Side-chain swaps in a minibinder for an archaeal CRM domain protein

The target was a CRM domain-containing protein from Archaea, possibly a single domain of a longer chain. The site lay along its N-terminal helix and the flanking loops, together with a nearby stretch where a later helix runs into a strand. The binder was a helical miniprotein of 92 residues. All structures and binding outcomes here are computational predictions, not experimental measurements.

Target sequence: MMDKVVLGRLALDIPVSVQVGKNGISDALLKELGILLKKRKLIKVRLLRSFLGTSEKKETIEHLATVTQSQVVFARGNTFALYREKL

Starting binder sequence: DDEEIKRFFLESYEEEDPENTLDLLESLIENYEEIARRARNRDRFYYYIRRMRRYVRYLRRNRGRISSEEARRVLEEAVDNLLMLIILKQSQ

Computed backbone of the complex, before any changes:
Amino acid sequence: MMDKVVLGRLALDIPVSVQVGKNGISDALLKELGILLKKRKLIKVRLLRSFLGTSEKKETIEHLATVTQSQVVFARGNTFALYREKL
Amino acid sequence: DDEEIKRFFLESYEEEDPENTLDLLESLIENYEEIARRARNRDRFYYYIRRMRRYVRYLRRNRGRISSEEARRVLEEAVDNLLMLIILKQSQ
Repeated sequence: MMDKVVLGRLALDIPVSVQVGKNGISDALLKELGILLKKRKLIKVRLLRSFLGTSEKKETIEHLATVTQSQVVFARGNTFALYREKL
Repeated sequence: DDEEIKRFFLESYEEEDPENTLDLLESLIENYEEIARRARNRDRFYYYIRRMRRYVRYLRRNRGRISSEEARRVLEEAVDNLLMLIILKQSQ
């Protein structure tokens, strides 16, 4: 879907559904993200300090969007939102 | 702004994929239910959540059985309630 601005506005107020901590990007996390995106289409993710102390924020966000076939519609501080229109 | 949000949902529903649009609205309802459970003014949240859910259910149950104009009116009502939920959340 092309209207990233509206999706980002909608994501401002939704609660965080997924947190990424010291265990990083595991296969279990990727499966969880895929299930949530299929069900909810728009989810918010928080990167915890334990993760950020050992990993690159920008690269992680881009990687997660790529692997889950989703679009980054919002990024603010250590929180971002992913949107996947169809599956 | 509010008109951009309304236009987004209307275009998504009428021109792209009504099923996907209703699924997104239901997901937003679920998100605001989670917010409401922790809010001091949760009765105000539930007022708009119940109305929004009723309109979304009406659209889903009556798809193909109502005019495009009626569907548009009901969709706009659902989005109006979403806009009120956004305002309530931002005022906390």

At the start, the binder's first helix lay against the target's Asp3, Val6, Leu7, Arg9 and Leu10. Its second helix reached target Leu10, Ile14, Pro15, Arg40 and Lys41, and its fourth met target Asp13. Each trial altered the current lead, the best design up to that point, and was compared with it.

Trial 1. The swap was serine 27 to glutamine, in the binder's second helix. The serine had rested on target Arg40 and hydrogen-bonded to its backbone. Per the model, binding moved downward, and the starting design remained the current lead. Gln27 kept those contacts and reached the backbone of target Leu42, but the binder lost its hydrogen bond to target Lys41 and some packing on Pro15. In this setting, the longer side chain may have gained its bond at its neighbours' expense.

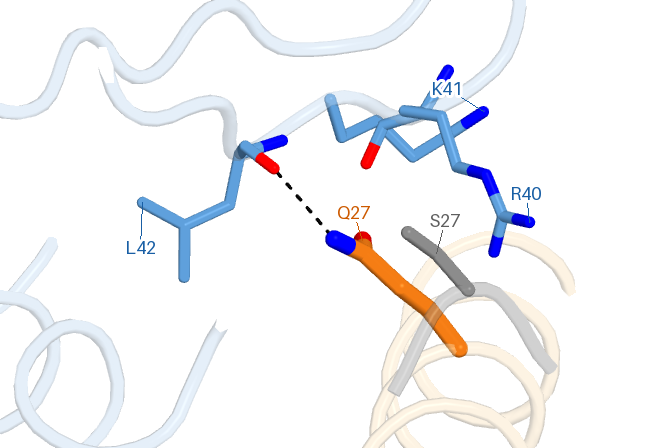
Serine 27 to glutamine beside target Arg40, Lys41 and Leu42, with the old side chain gray, the new one orange and the target's residues blue. Only one of the repeated predictions is pictured each time, with dashes for its possible hydrogen bonds; the description keeps to bonds found in a majority of the models.

Trial 2. Isoleucine 86 to histidine altered a fourth-helix residue that had only grazed target Leu10 and Asp13. The predicted effect was affinity-reducing. His86 hydrogen-bonded to target Asp13, as did binder Tyr32, while binder Ile35 left target Pro15. The new bonds perhaps failed to repay the loss of nonpolar packing.

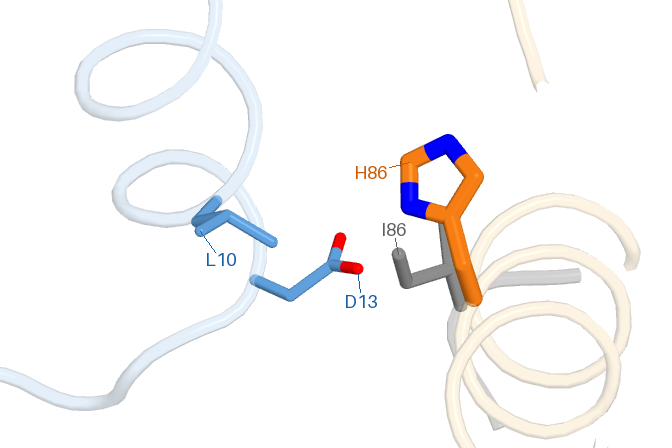
Isoleucine 86 to histidine, with target Leu10 and Asp13.

Trial 3. Phenylalanine 9 to tyrosine, in the first helix, came with leucine 82 to arginine, in the fourth. Phe9 had packed against target Leu10, which Leu82 had brushed. Computed scoring placed the pair far below the current lead, with no reliable bound arrangement. Both swaps put polar groups near a hydrophobic target residue, a plausible cost, but this trial could not separate them.

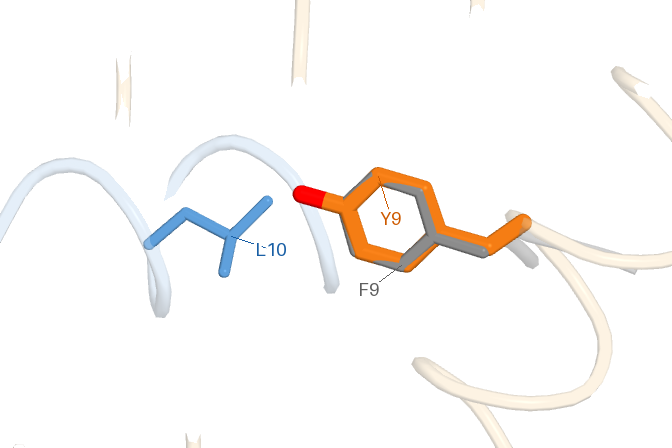
Phenylalanine 9 to tyrosine near target Leu10, with the two designs superposed.

Trial 4. Next came leucine 24 to methionine, at a second-helix position in faint contact with target Leu7, Lys41 and Leu42. This swap tended to worsen predicted binding severely. Met24 packed against target Met2 and Leu7, so the contacts did not explain the drop. Leucine's branched shape may have mattered for seating the helix.

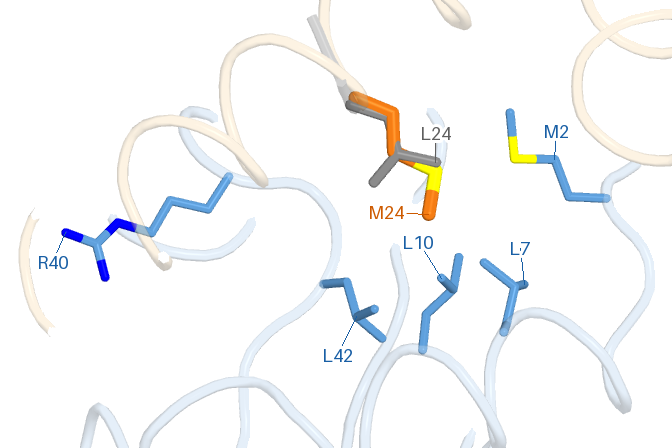
Leucine 24 to methionine among target Met2, Leu7, Leu10, Arg40 and Leu42.

Trial 5. Serine 27 to asparagine was paired with arginine 60 to lysine. Ser27 had bonded to the backbone of target Arg40, while Arg60, in the third helix, had no lasting target contact. Following the swaps, the modelled complex was less stable. Asn27 bonded to the backbone at target Arg40 and Leu42, and Lys60 stayed clear, but binder Asp1 and Ile35 lost their holds on target Arg9 and Pro15. As in trial 1, an extra backbone bond coincided with losses elsewhere, though neither swap could be blamed alone.

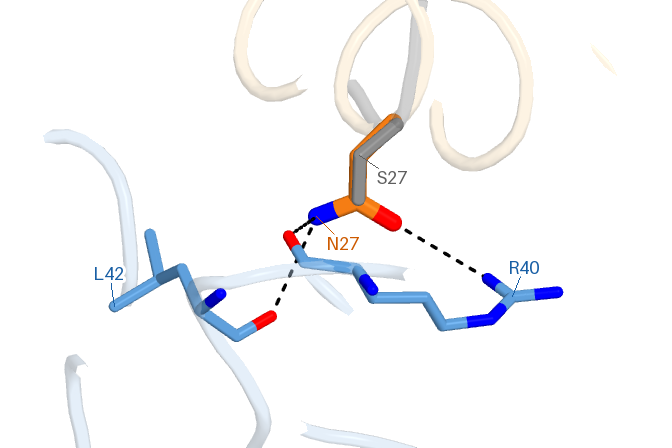
Serine 27 to asparagine, with target Arg40 and Leu42.

Trial 6. Leucine 28 to tryptophan changed a second-helix residue that had sat against target Leu10. Per the model, binding moved sharply downward, and the binder could not be placed with confidence. The large indole ring probably did not fit the space that leucine had filled.

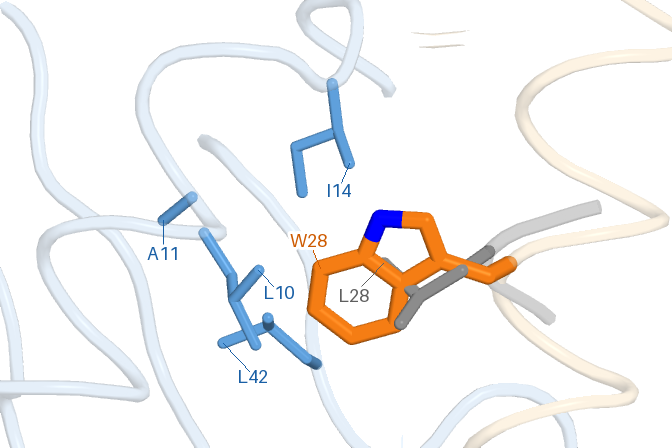
Leucine 28 to tryptophan among target Leu10, Ala11, Ile14 and Leu42.

Trial 7. Glutamate 4 to aspartate shortened a first-helix side chain that had skimmed target Val6 and Arg9. The prediction was roughly affinity-neutral. Asp4 still brushed Val6, and this position at the rim seemed to contribute little.

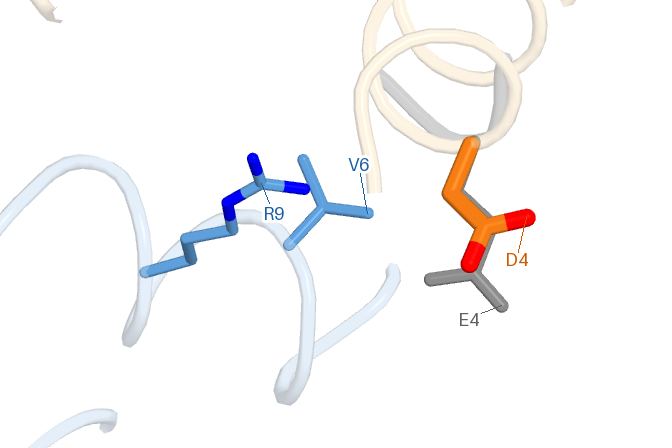
Glutamate 4 to aspartate beside target Val6 and Arg9.

Trial 8. The swap was leucine 24 to glutamine, at the position lightly touching target Leu7, Lys41 and Leu42. Modelled against the target, it fell far below the current lead, and no dependable pose emerged. A polar amide likely suited these largely nonpolar surroundings poorly, although the methionine result suggested that shape counted too.

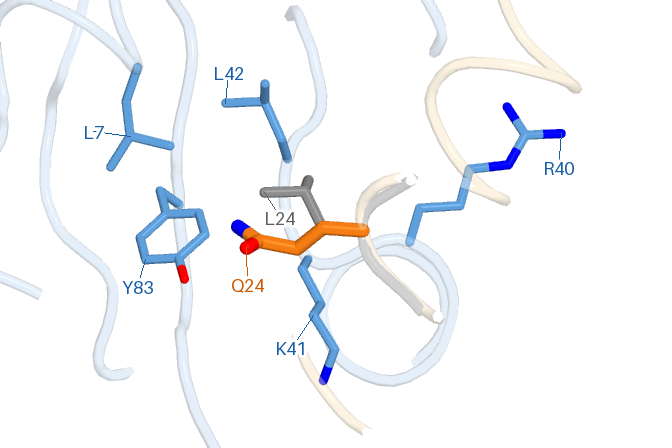
Leucine 24 to glutamine near target Leu7, Arg40, Lys41, Leu42 and Tyr83, with the two designs superposed.

Trial 9. Asparagine 20 to aspartate and glutamate 34 to lysine were made together in the second helix. Asn20 had hydrogen-bonded to target Lys41, and Glu34 had leaned on target Pro15. The pair tended to worsen predicted binding. Asp20 formed a salt bridge with Lys41, but Lys34 put a positive charge near target Arg40, and binder Asp23 and Ile35 lost packing. Repulsion may have outweighed the bridge, or position 20 may have been a poor place for a charge.

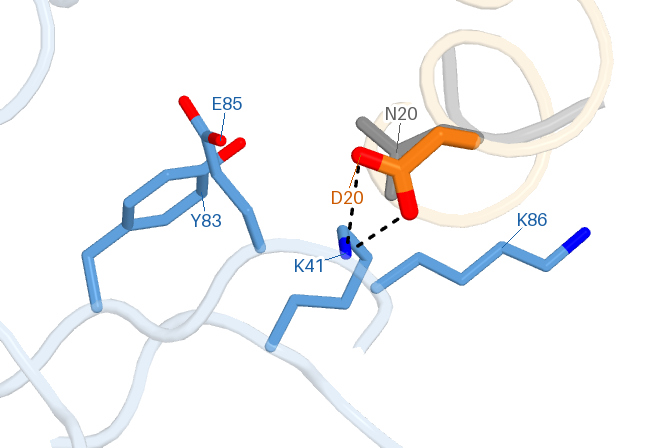
Asparagine 20 to aspartate, with target Lys41, Tyr83, Glu85 and Lys86.

Trial 10. Leucine 24 to aspartate put an acid where leucine had grazed target Leu7, Lys41 and Leu42. Following the swap, the complex was predicted to be far less stable, and its geometry was uncertain. Even with target Lys41 nearby, a charge seemed no substitute for leucine. With methionine and glutamine also faring badly, the position appeared to need both leucine's shape and its hydrophobicity.

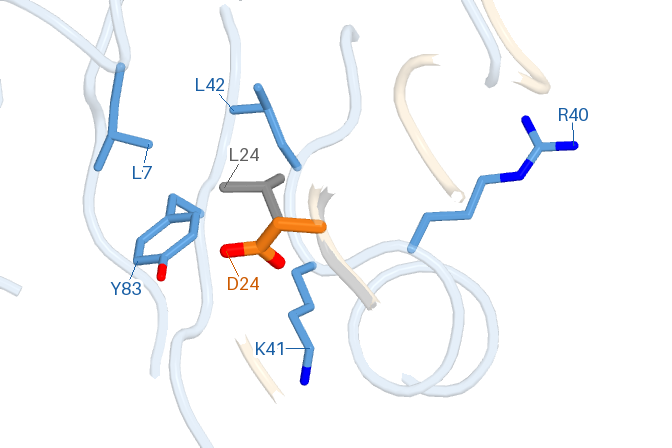
Leucine 24 to aspartate near target Leu7, Arg40, Lys41, Leu42 and Tyr83, with the two designs superposed.

Trial 11. Asparagine 20 to phenylalanine came with aspartate 23 to threonine. Both old residues had lain against target Lys41, the asparagine with a hydrogen bond. Per the model, binding moved upward, and this variant became the current lead. The binder shifted, with Phe20 nestled among target Met2, Leu7, Lys41, Leu42 and Tyr83, and Thr23 against Arg40. Binder Asp17 gained a salt bridge to target Lys41, while Ser27 let go of target Arg40. Covering a hydrophobic patch with the ring was a plausible reason, but the credit belonged to the pair.

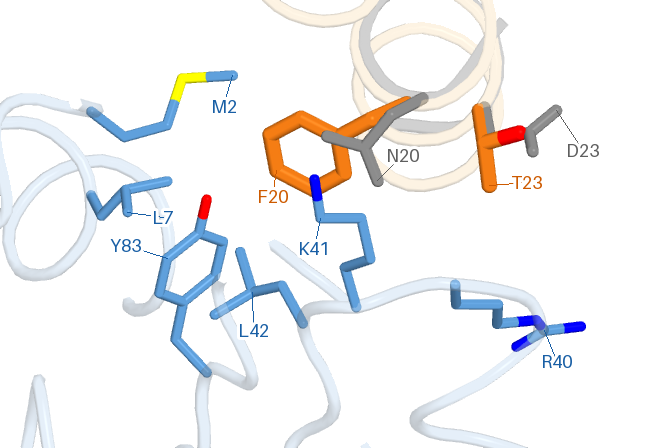
Asparagine 20 to phenylalanine and aspartate 23 to threonine among target Met2, Leu7, Arg40, Lys41, Leu42 and Tyr83, with the two designs superposed.

Trial 12. Arginine 38 to serine changed a second-helix residue with no persistent target contact. The computed effect was about affinity-neutral, and the swap was not kept. Ser38 also stayed away from the target, which probably explained the indifference.

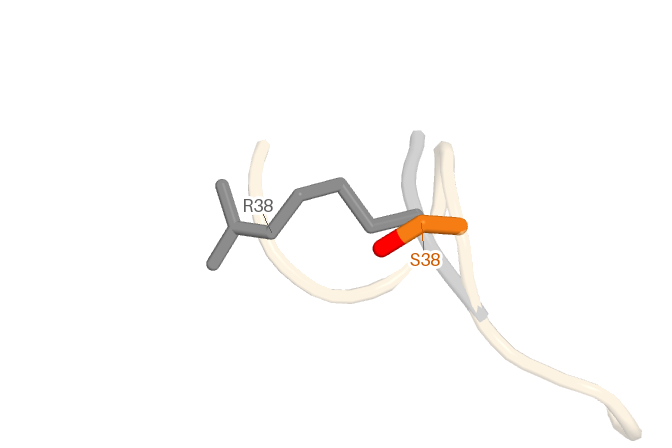
Arginine 38 to serine, with no target residue near enough to be drawn.

Trial 13. Phenylalanine 8 to leucine replaced a first-helix ring that had spread across target Met2, Asp3, Val6, Leu7 and Leu10. Computed scoring put it far below the current lead, without a trustworthy pose. Leucine was still hydrophobic, but likely too small to cover that face of the target helix.

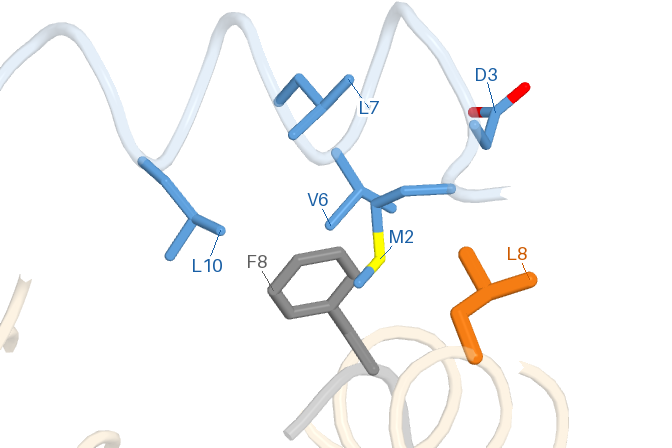
Phenylalanine 8 to leucine against target Met2, Asp3, Val6, Leu7 and Leu10.

Trial 14. The swap was asparagine 31 to tyrosine, in the second helix. Asn31 had bonded to the backbone of target Asp13 and touched Ile14 and Pro15. The swap tended to improve predicted binding and was carried forward. In a shifted pose, Tyr31 lay on target Ile14, Pro15 and Arg40 and hydrogen-bonded to the backbone of Leu42. Binder Ser27 regained target Arg40, although the first helix shed some contacts. The ring probably covered the nonpolar part of the target loop better than the small amide had.

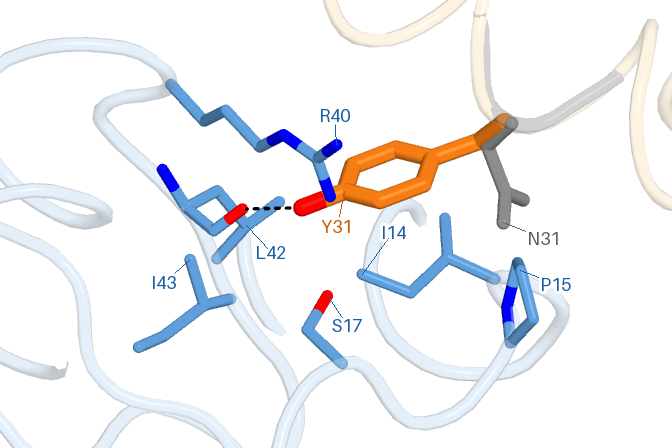
Asparagine 31 to tyrosine near target Ile14, Pro15, Ser17, Arg40, Leu42 and Ile43, with the two designs superposed.

Trial 15. Glutamate 4 to phenylalanine was combined with tyrosine 32 to lysine. Glu4 had just reached target Val5 and Val6, and Tyr32, in the second helix, had brushed target Asp13. Following the swaps, the modelled complex was about equally stable, and the current lead stood. Phe4 only grazed Val6, while Lys32 formed a salt bridge with Asp13. An exposed ion pair may have been worth little, or the two effects may have cancelled.

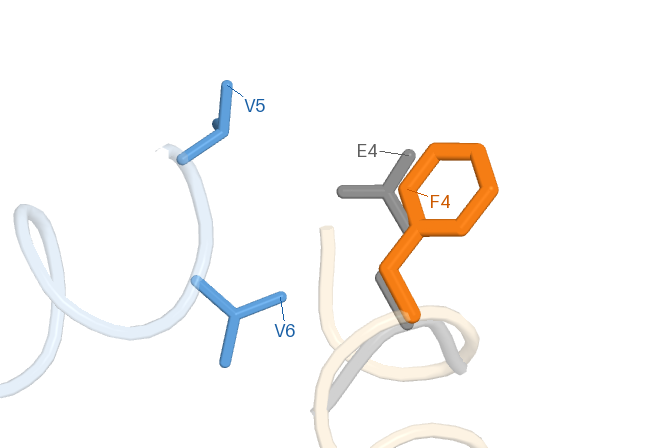
Glutamate 4 to phenylalanine beside target Val5 and Val6.

Trial 16. Serine 27 to glutamine was tried again, now with Phe20, Thr23 and Tyr31 in the binder. The serine had once more been bonded to the backbone of target Arg40. Per the model, binding moved upward, making this the current lead. The pose shifted, and Gln27 packed on target Ile14 and took over the bond to the Leu42 backbone from Tyr31, which also left target Arg40. Binder Phe8 regained target Leu10. The swap that had hurt in trial 1 helped here, probably because the intervening changes had repositioned the helix so that glutamine could pack on Ile14 as well as bond.

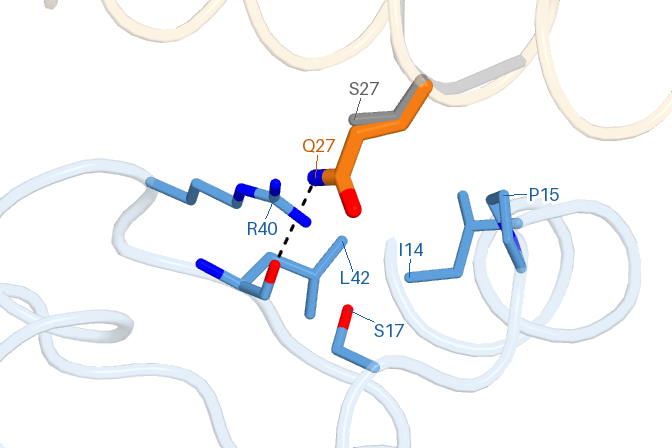
Serine 27 to glutamine near target Ile14, Pro15, Ser17, Arg40 and Leu42, with the two designs superposed.

Trial 17. Tyrosine 32 to phenylalanine came with lysine 89 to methionine, in the fourth helix. Both old residues had engaged target Asp13, Tyr32 through a hydrogen bond and Lys89 through a salt bridge. The pair was predicted to be strongly affinity-reducing, and no convincing complex was found. Neither new side chain could supply those interactions, so the carboxylate was likely left without partners. The share of each swap remained unknown.

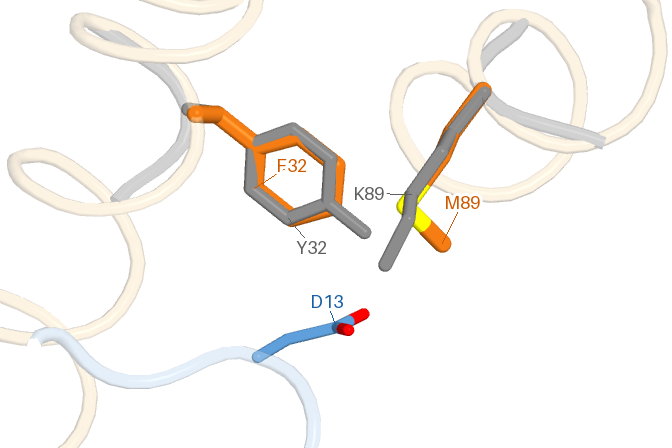
Lysine 89 to methionine and tyrosine 32 to phenylalanine around target Asp13, with the two designs superposed.

Trial 18. Phenylalanine 9 to tyrosine was made alone, on the ring that packed against target Leu10. Computed scoring placed it far below the current lead, and the pose was unreliable. The added hydroxyl probably met a tight, nonpolar space. This swap might therefore have sufficed for the drop in trial 3, though that had involved an earlier design and did not clear the arginine.

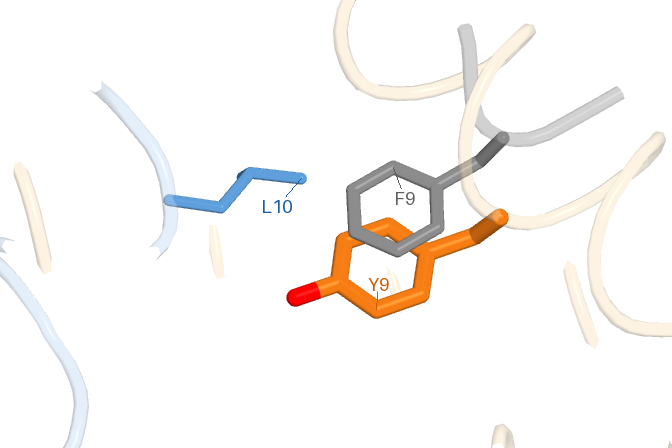
Phenylalanine 9 to tyrosine beside target Leu10.

The best design overall came from trial 16. It carried asparagine 20 to phenylalanine, aspartate 23 to threonine, asparagine 31 to tyrosine and serine 27 to glutamine. Its predicted binding was far better than that of the start, and its interface was modelled with confidence.

Final binder sequence: DDEEIKRFFLESYEEEDPEFTLTLLEQLIEYYEEIARRARNRDRFYYYIRRMRRYVRYLRRNRGRISSEEARRVLEEAVDNLLMLIILKQSQ

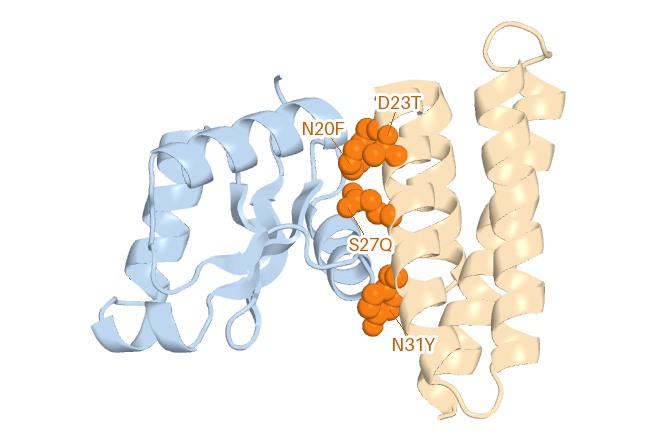
The whole final complex, with the target pale blue, the binder pale orange and the side chains that differ from the start as orange spheres.

The predictions favored a binder that covered the target's hydrophobic surface with closely fitted side chains. Binder positions 8 and 9 called for phenylalanine against the target's N-terminal helix, notably Leu10. Phe20, introduced with Thr23, covered the patch around target Met2, Leu7, Leu42 and Tyr83, and Tyr31 covered target Ile14 and Pro15. Leucine was preferred at binder positions 24 and 28, even though Leu24 made little direct contact.

Around that core, the predictions favored well-placed polar partners: binder Tyr32 and Lys89 for target Asp13, binder Asp17 for target Lys41, and Gln27 for the target's Leu42 backbone, the last only after the neighbouring swaps. Binder positions 4 and 38 appeared tolerant. The changes to avoid were a smaller side chain at 8, a hydroxyl at 9, a bulky ring at 28, a polar or unbranched replacement at 24, histidine at 86, and the joint removal of the partners of target Asp13. A new hydrogen bond or salt bridge was not in itself enough to raise predicted affinity.